# Side-chain replacements in a nanobody against a STAS/SEC14 domain protein

A tryptophan on a strand of the target, a bacterial STAS/SEC14 domain-containing protein, marks the site this nanobody addresses. Nonpolar side chains keep it company, with polar helix and loop residues nearby. All structures and binding effects described here are predicted by a model, and none is an experimental finding.

Target sequence: MFHFIDLNYKKNGIFLHGWVDYRTNEQIKEVLDGHFIDMYRTSGCKKMLIDNRKMTGSFSGINDWLGEYFMPKMIKMGLTANAVVLPSDIFSQLAVEDWDEKVSGFVTRNFGSLDEAVNWLKTL

Starting nanobody: QVQLVESGGGLVRTGGSLRLSCAASGSIFLVRYMKWYRQAPGLQREWIATISSKGKVVYASSVEGRFTGSRENEETVYLYLNNLEPEDTAVYYCEVLYPFFLGFYWGQGTQVTVSS

Predicted complex (target, then binder):
């Protein structure tokens, strides 16, 4: 069962995905490349926030698809910034970085709190 | 899909040094972190260090000052173990973390044994 938290900041356009275990890699891809991307496209937003604090499973099988297909597709649709909110125990083990630019014109940054992530996205 | 290979473990005397290596496949388009953990027999797995995509390193307090992490490139990181003590005896694991989807990948580990 998926737990979706649809977080819509009209000025920032944020969709939250909470993944509960028991889903296959193909089901996750179908949701992302279907419902999620349709909602994103309709929003007109150029900024995204992914809240992983309530994620309860491992989705280790889709990283190549995300990196080689899905994220490039999102960037072509106008995505310029992504904030990732992590469980506090995971976030505390990461290096503090202002932002990371993997592709020109697209930045991503990790946060331990939703408020910090939203505030960062507003500065862009 | 992501494959990790740790190497560099072995038997070393107290006070000795080792360099562990981890090579990880998988997408480098997504931001990812490479982390070191260890697990001694009968104990819980212990986080040691995290190396960011830019090569910045955060250490657990238990090893700061003795262990040094570094990144050679997008696929390869090292952990330099210095001034080793018998209590450092453990299997050392590399992990890749993709924050976007909380994707975690683990290697098979490399054994470090510190003799008196």
């Amino acid at each position: 069962m998926f737990h979706f938290i649809d977080l819509n900041y009209k000025k920032n356009g944020i969709f939250l995905h909470g993944w509960v275990d028991y889903r296959t890699n193909e089901q996750i891809k179908e949701v992302l490349d279907g419902h999620f991307i349709d909602m994103y496209r309709t929003s007109g937003c150029k900024k995204m926030l992914i809240d992983n604090r309530k994620m309860t499973g491992s989705f280790s099988g889709i990283n190549d698809w995300l990196g080689e297909y899905f994220m490039p597709k999102m960037i072509k649709m106008g995505l310029t910034a992504n904030a990732v909110v992590l469980p506090s125990d995971i976030f505390s083990q990461l290096a503090v970085e202002d932002w990371d630019e993997k592709v020109s014109g697209f930045v991503t940054r990790n946060f331990g709190s939703l408020d910090e992530a939203v505030n960062w996205l507003k500065t862009l | 899909q992501v494959q990790l290979v740790e190497s560099g473990g072995g038997l070393v005397r107290t006070g000795g040094s080792l360099r562990l290596s981890c090579a990880a496949s998988g997408s480098i388009f997504l931001v990812r972190y490479m982390k070191w953990y260890r697990q001694a027999p009968g104990l819980q797995r212990e986080w040691i260090a995290t190396i960011s995509s830019k090569g910045k390193v955060v250490y657990a307090s238990s090893v700061e000052g003795r262990f040094t992490g570094s990144r050679e490139n997008e696929e390869t990181v090292y952990l330099y173990l210095n001034n080793l003590e018998p209590e450092d005896t453990a299997v050392y694991y590399c992990e890749v973390l993709y924050p976007f989807f909380l994707g975690f990948y683990w290697g098979q580990g490399t054994q470090v044994t510190v003799s008196s």

Numbering is sequential along each chain. Target residues are labelled as such, and all others belong to the nanobody. Each step is compared with the parent sequence, meaning the best design so far.

## Step 1: Y105→R

The predicted verdict on Y105→R is greatly reduced binding. In CDR3, Y105 rests on target S60 and hydrogen-bonds to target N63 and the backbone of target S60 and G61. Arginine yields no reliable pose, perhaps because a flexible, charged chain substitutes poorly for a ring here.

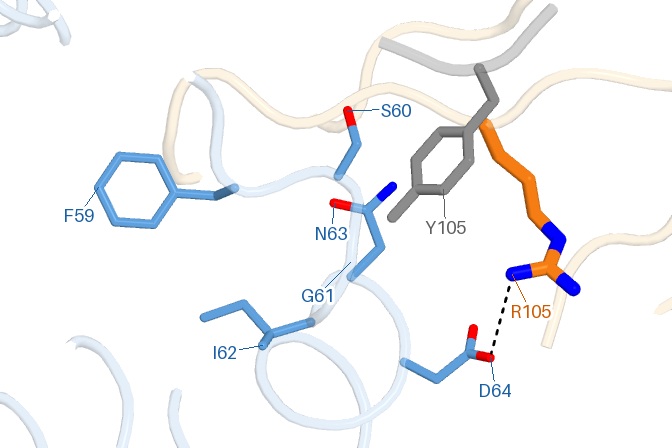
Y105→R near target S60, G61 and N63, with the old side chain gray, the new one orange and target residues blue. Throughout, dashed lines are the polar contacts of just the one model drawn; some don't hold up in repeat predictions, and the text doesn't count them.

## Step 2: Y98→K

Y98→K, placed in the parent sequence, shifts predicted binding sharply for the worse. The CDR3 tyrosine lies against target N63, and with lysine the model cannot place the nanobody confidently. So modest a contact does not readily explain so large a loss.

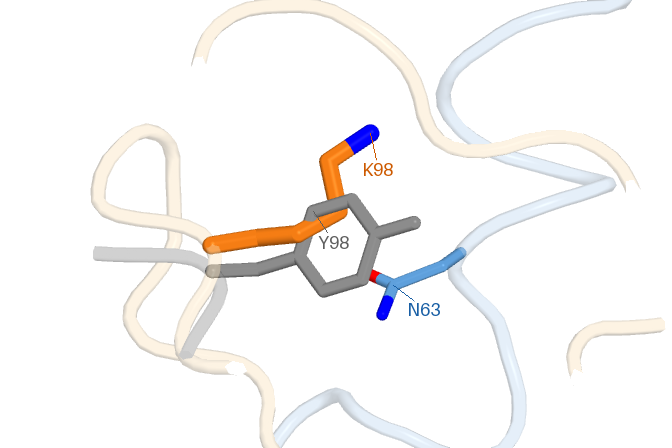
Y98→K beside target N63.

## Step 3: G26→S and P99→V

G26→S with P99→V versus the parent sequence: much weaker in the model. G26 in CDR1 only grazes target D64, while P99 in CDR3 sits on target L86 and N110 and makes a backbone hydrogen bond to target N52. No dependable pose emerges. Glycine and proline both influence loop shape, so either replacement could be responsible.

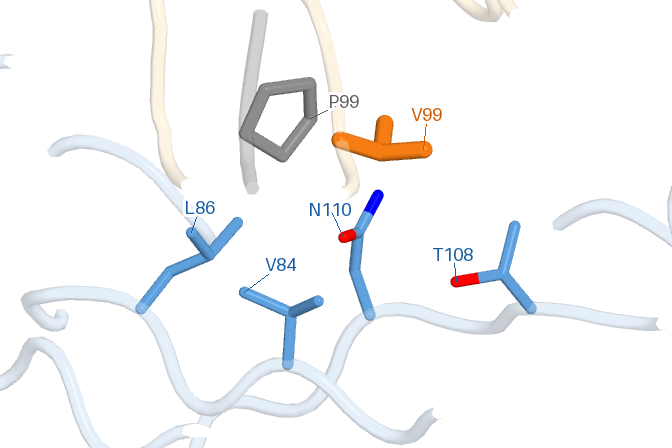
P99→V among target V84, L86, T108 and N110.

## Step 4: T50→I and Y105→F

The computed verdict on T50→I with Y105→F is a large loss of binding. Both remove a hydrogen-bonding hydroxyl: that of T50 in CDR2 reaches the backbone of target Q93, and that of Y105 belongs to a residue bonded around target S60. The pose becomes uncertain, and the two effects cannot be separated.

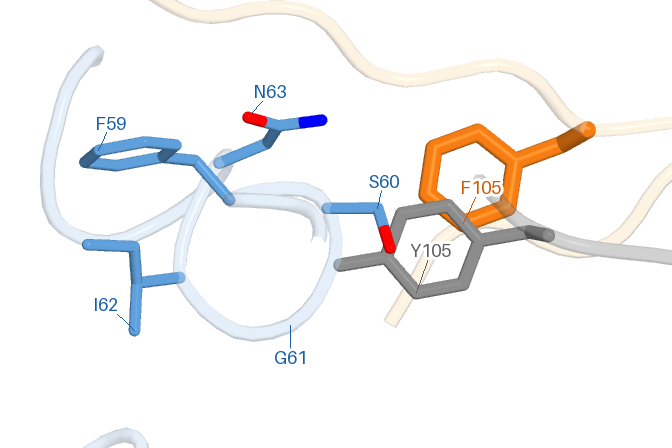
Y105→F near target S60, G61 and N63.

## Step 5: Y33→H and Y105→M

Together, Y33→H and Y105→M move expected binding far in the unfavorable direction. Y33 in CDR1 leans on target L94 and hydrogen-bonds to target N110. Histidine has a shorter reach, and methionine removes the ring at 105, but without a trustworthy pose neither can be singled out.

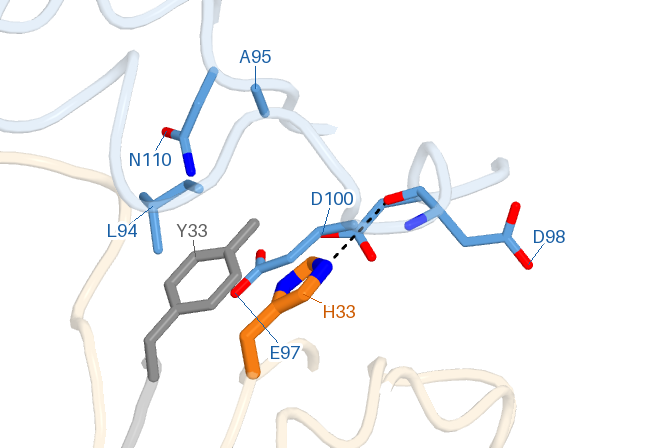
Y33→H near target L94, E97 and N110.

## Step 6: F100→L

F100→L versus the parent sequence: stronger predicted binding. This CDR3 phenylalanine contacts target M48, I50, L66, M71 and N82. Leucine retains only target I50 and M71 from that set, along with the backbone hydrogen bond to target N52. Elsewhere, F101 gains target M55 and K35 packs against target Q93, while F29 loses target M71.

A smaller nonpolar side chain may let the loop settle more comfortably, even with fewer contacts of its own. L100 is carried forward.

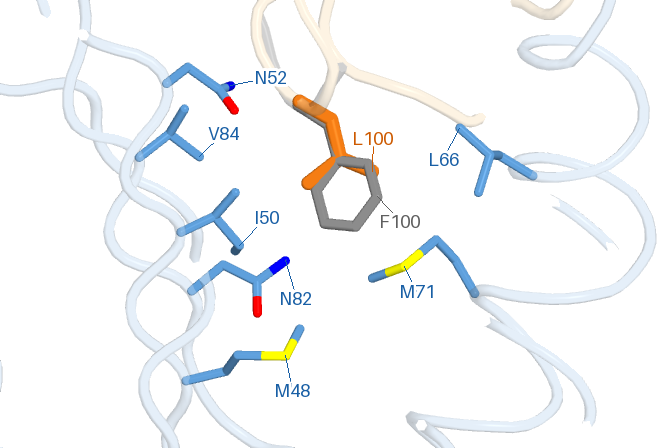
F100→L among target M48, I50, L66, M71 and N82.

## Step 7: G26→R and Y98→W

The model's verdict on G26→R with Y98→W is much poorer binding. R26 forms salt bridges with target D64 and E68, and W98 lies on target L66 and G67 instead of target N63. However, S27 and I28 lose their backbone hydrogen bonds to the target, and F29 leaves target P72. The added bulk may displace CDR1 at a cost the salt bridges cannot repay.

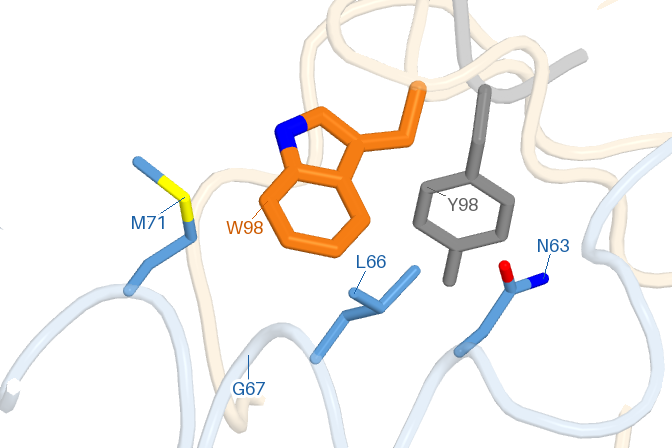
Y98→W near target N63, L66, G67 and M71.

## Step 8: F29→I and L97→I

Introducing F29→I and L97→I lowers predicted binding steeply. F29 in CDR1 spans target G67, P72, I75 and V103, of which isoleucine reaches only G67. In CDR3, I97 settles on target L94, which leucine merely brushes, while K35 and W47 stop packing on target Q93. Losing the broad ring is a plausible cause, though it is not isolated.

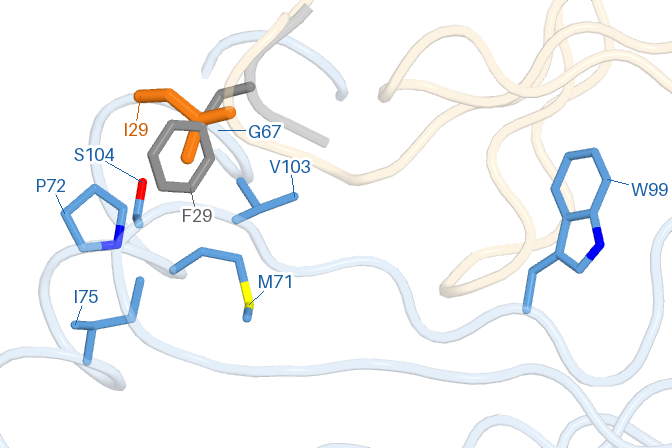
F29→I near target G67, P72, I75 and V103.

## Step 9: V58→N and Y98→N

V58→N with Y98→N versus the parent sequence: far weaker, as modelled. In CDR2, N58 keeps valine's contact with target A95 and adds hydrogen bonds to the backbone of target S92 and Q93. N98, however, has no stable target contact, and F29 loses target P72 and I75. The new polar bonds apparently do not offset these losses.

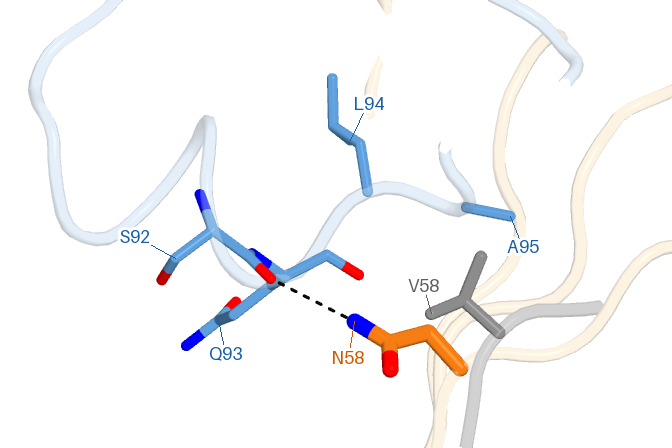
V58→N beside target S92, Q93 and A95.

## Step 10: L102→M and Y105→L

The predicted verdict on L102→M with Y105→L is reduced binding. In CDR3, M102 keeps leucine's contacts with target N52, M55 and P87 and adds target I90. L105 only skims target S60 and N63, without tyrosine's hydrogen bonds. The local contacts point toward position 105, but the pairing leaves this an inference.

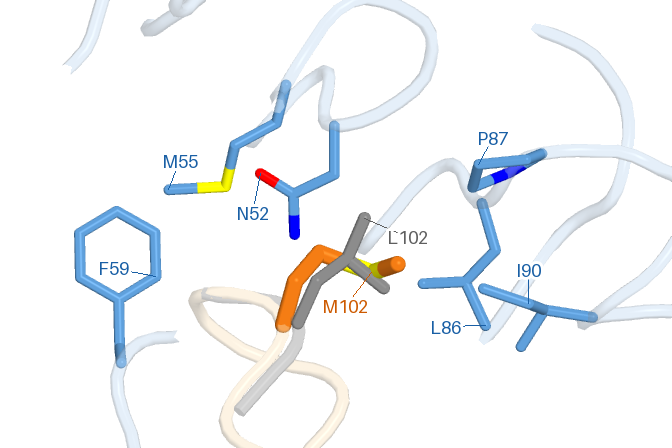
L102→M among target N52, M55, P87 and I90.

## Step 11: F29→Y

F29→Y shifts computed binding unfavorably. Tyrosine touches the same target residues as phenylalanine: G67, P72, I75 and V103. Its hydroxyl finds no hydrogen bond on this largely nonpolar patch, which may be costly. Neighboring I28 also loses its backbone bond to target K102.

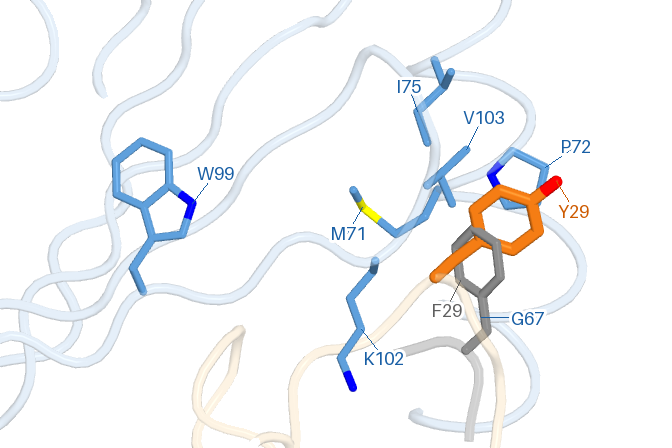
F29→Y near target G67, P72, I75 and V103.

## Step 12: F104→K and Y105→F

F104→K with Y105→F versus the parent sequence: stronger in the prediction. F104 in CDR3 lies on target I90 and bonds through its backbone to target S58. K104 gives up both for a backbone hydrogen bond to target S60, with no salt bridge. F105 trades tyrosine's hydrogen bonds for packing on both target S60 and N63, and F101 gains target I50 while losing target M55.

This end of the loop may reseat as a unit, so neither replacement earns the credit alone. The result does show that Y105→F, also present in step 4, can be tolerated in another context. Both replacements are carried forward.

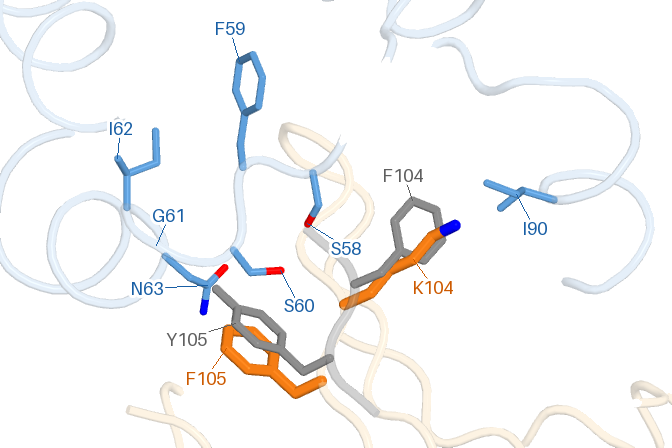
F104→K and Y105→F near target S58, S60, N63 and I90.

## Step 13: Y98→N and K104→G

The modelled verdict on Y98→N with K104→G is a severe drop in binding. N98 hardly reaches target N63, and G104 loses the backbone bond to target S60. CDR1 suffers too, as F29 leaves target P72 and L30 leaves target L66 and G67. Glycine may loosen the loop, but its share is unknown.

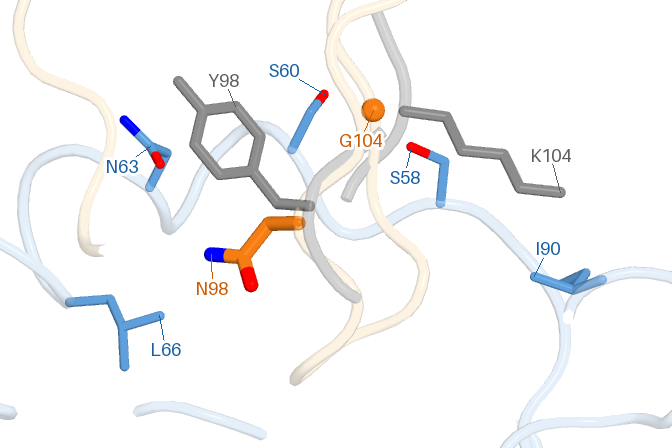
Y98→N and K104→G near target S58, S60, N63 and L66.

## Step 14: K56→R and Y98→N

In the parent sequence, K56→R and Y98→N push predicted binding strongly downward. R56 in CDR2 preserves lysine's salt bridge with target E97 and packs there instead of on target A95. N98 has no lasting contact, and F29 and L30 again lose packing. That recurring pattern casts more suspicion on N98 than on arginine.

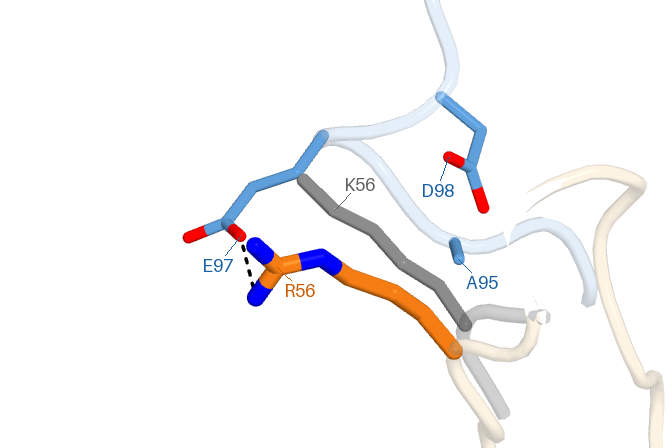
K56→R near target A95, E97 and D98.

## Step 15: Y98→H

Y98→H versus the parent sequence: much weaker expected binding. Histidine fails to hold target N63, F29 loses target P72 and I75, and L30 loses target L66. Since this replacement acts alone, it suggests that Y98 helps position CDR1. Smaller, larger and charged alternatives may all disturb that fit.

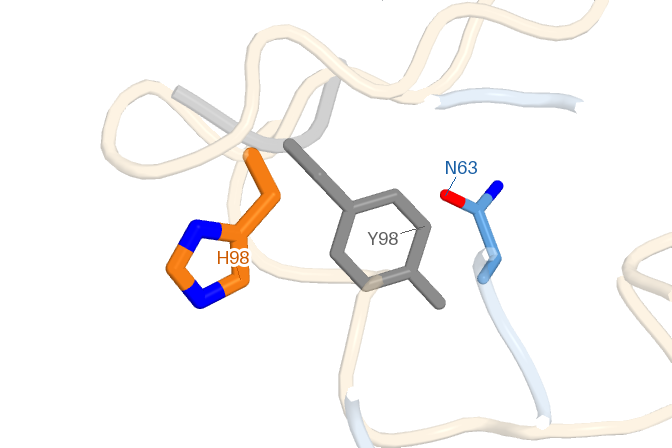
Y98→H beside target N63.

## Step 16: F101→Q

The computed verdict on F101→Q is greatly diminished binding. F101 in CDR3 nests among target W19, L32, I50, F59 and L66, whereas glutamine keeps only target F59 and L66. A polar amide probably leaves this hydrophobic pocket poorly filled.

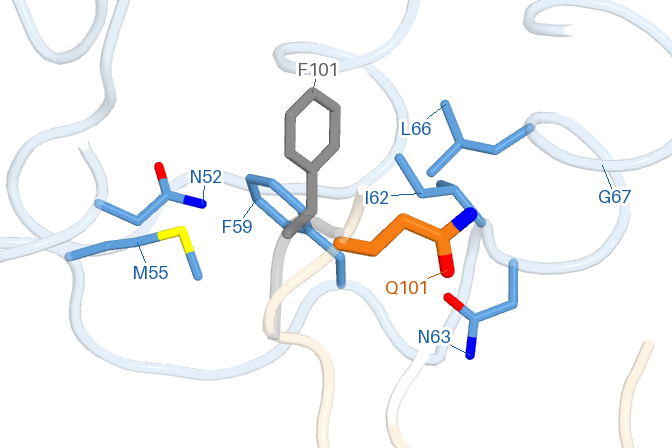
F101→Q near target F59, I62 and L66.

## The resulting design

The best design comes from step 12 and carries F100→L, F104→K and Y105→F. Its interface is confidently modelled, and its predicted binding is far better than that of the starting nanobody.

Final nanobody: QVQLVESGGGLVRTGGSLRLSCAASGSIFLVRYMKWYRQAPGLQREWIATISSKGKVVYASSVEGRFTGSRENEETVYLYLNNLEPEDTAVYYCEVLYPLFLGKFWGQGTQVTVSS

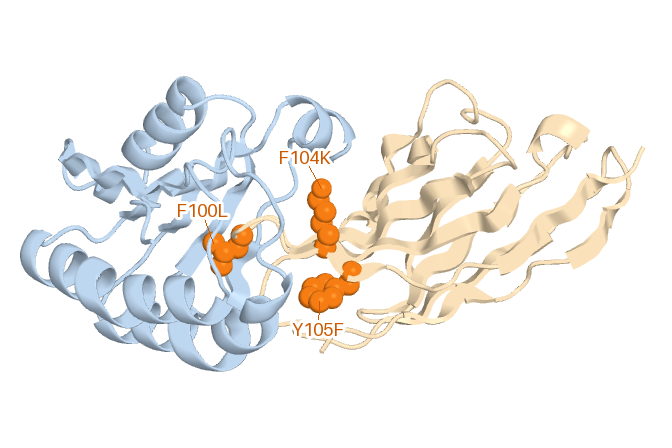
The final complex, with the target pale blue, the nanobody pale orange and side chains that differ from the start as orange spheres.

## What this target wants

The predictions favor a nonpolar CDR3 core, with phenylalanine at 101 reaching target W19 and leucine rather than phenylalanine at 100 against target I50 and M71. They favor tyrosine at 98 over every alternative tried, and phenylalanine at 29 on the patch around target P72 and I75. Near target S60 and N63, the preferred pair is K104 with F105.

P99, Y33, T50, K56 and L102 supply supporting contacts and are reasonable to keep, although each changes only alongside another replacement. The predictions argue against glutamine at 101, a hydroxyl on the ring at 29 and a nonaromatic side chain at 105. They also discourage adding peripheral salt bridges or hydrogen bonds in designs that loosen the packing of CDR1.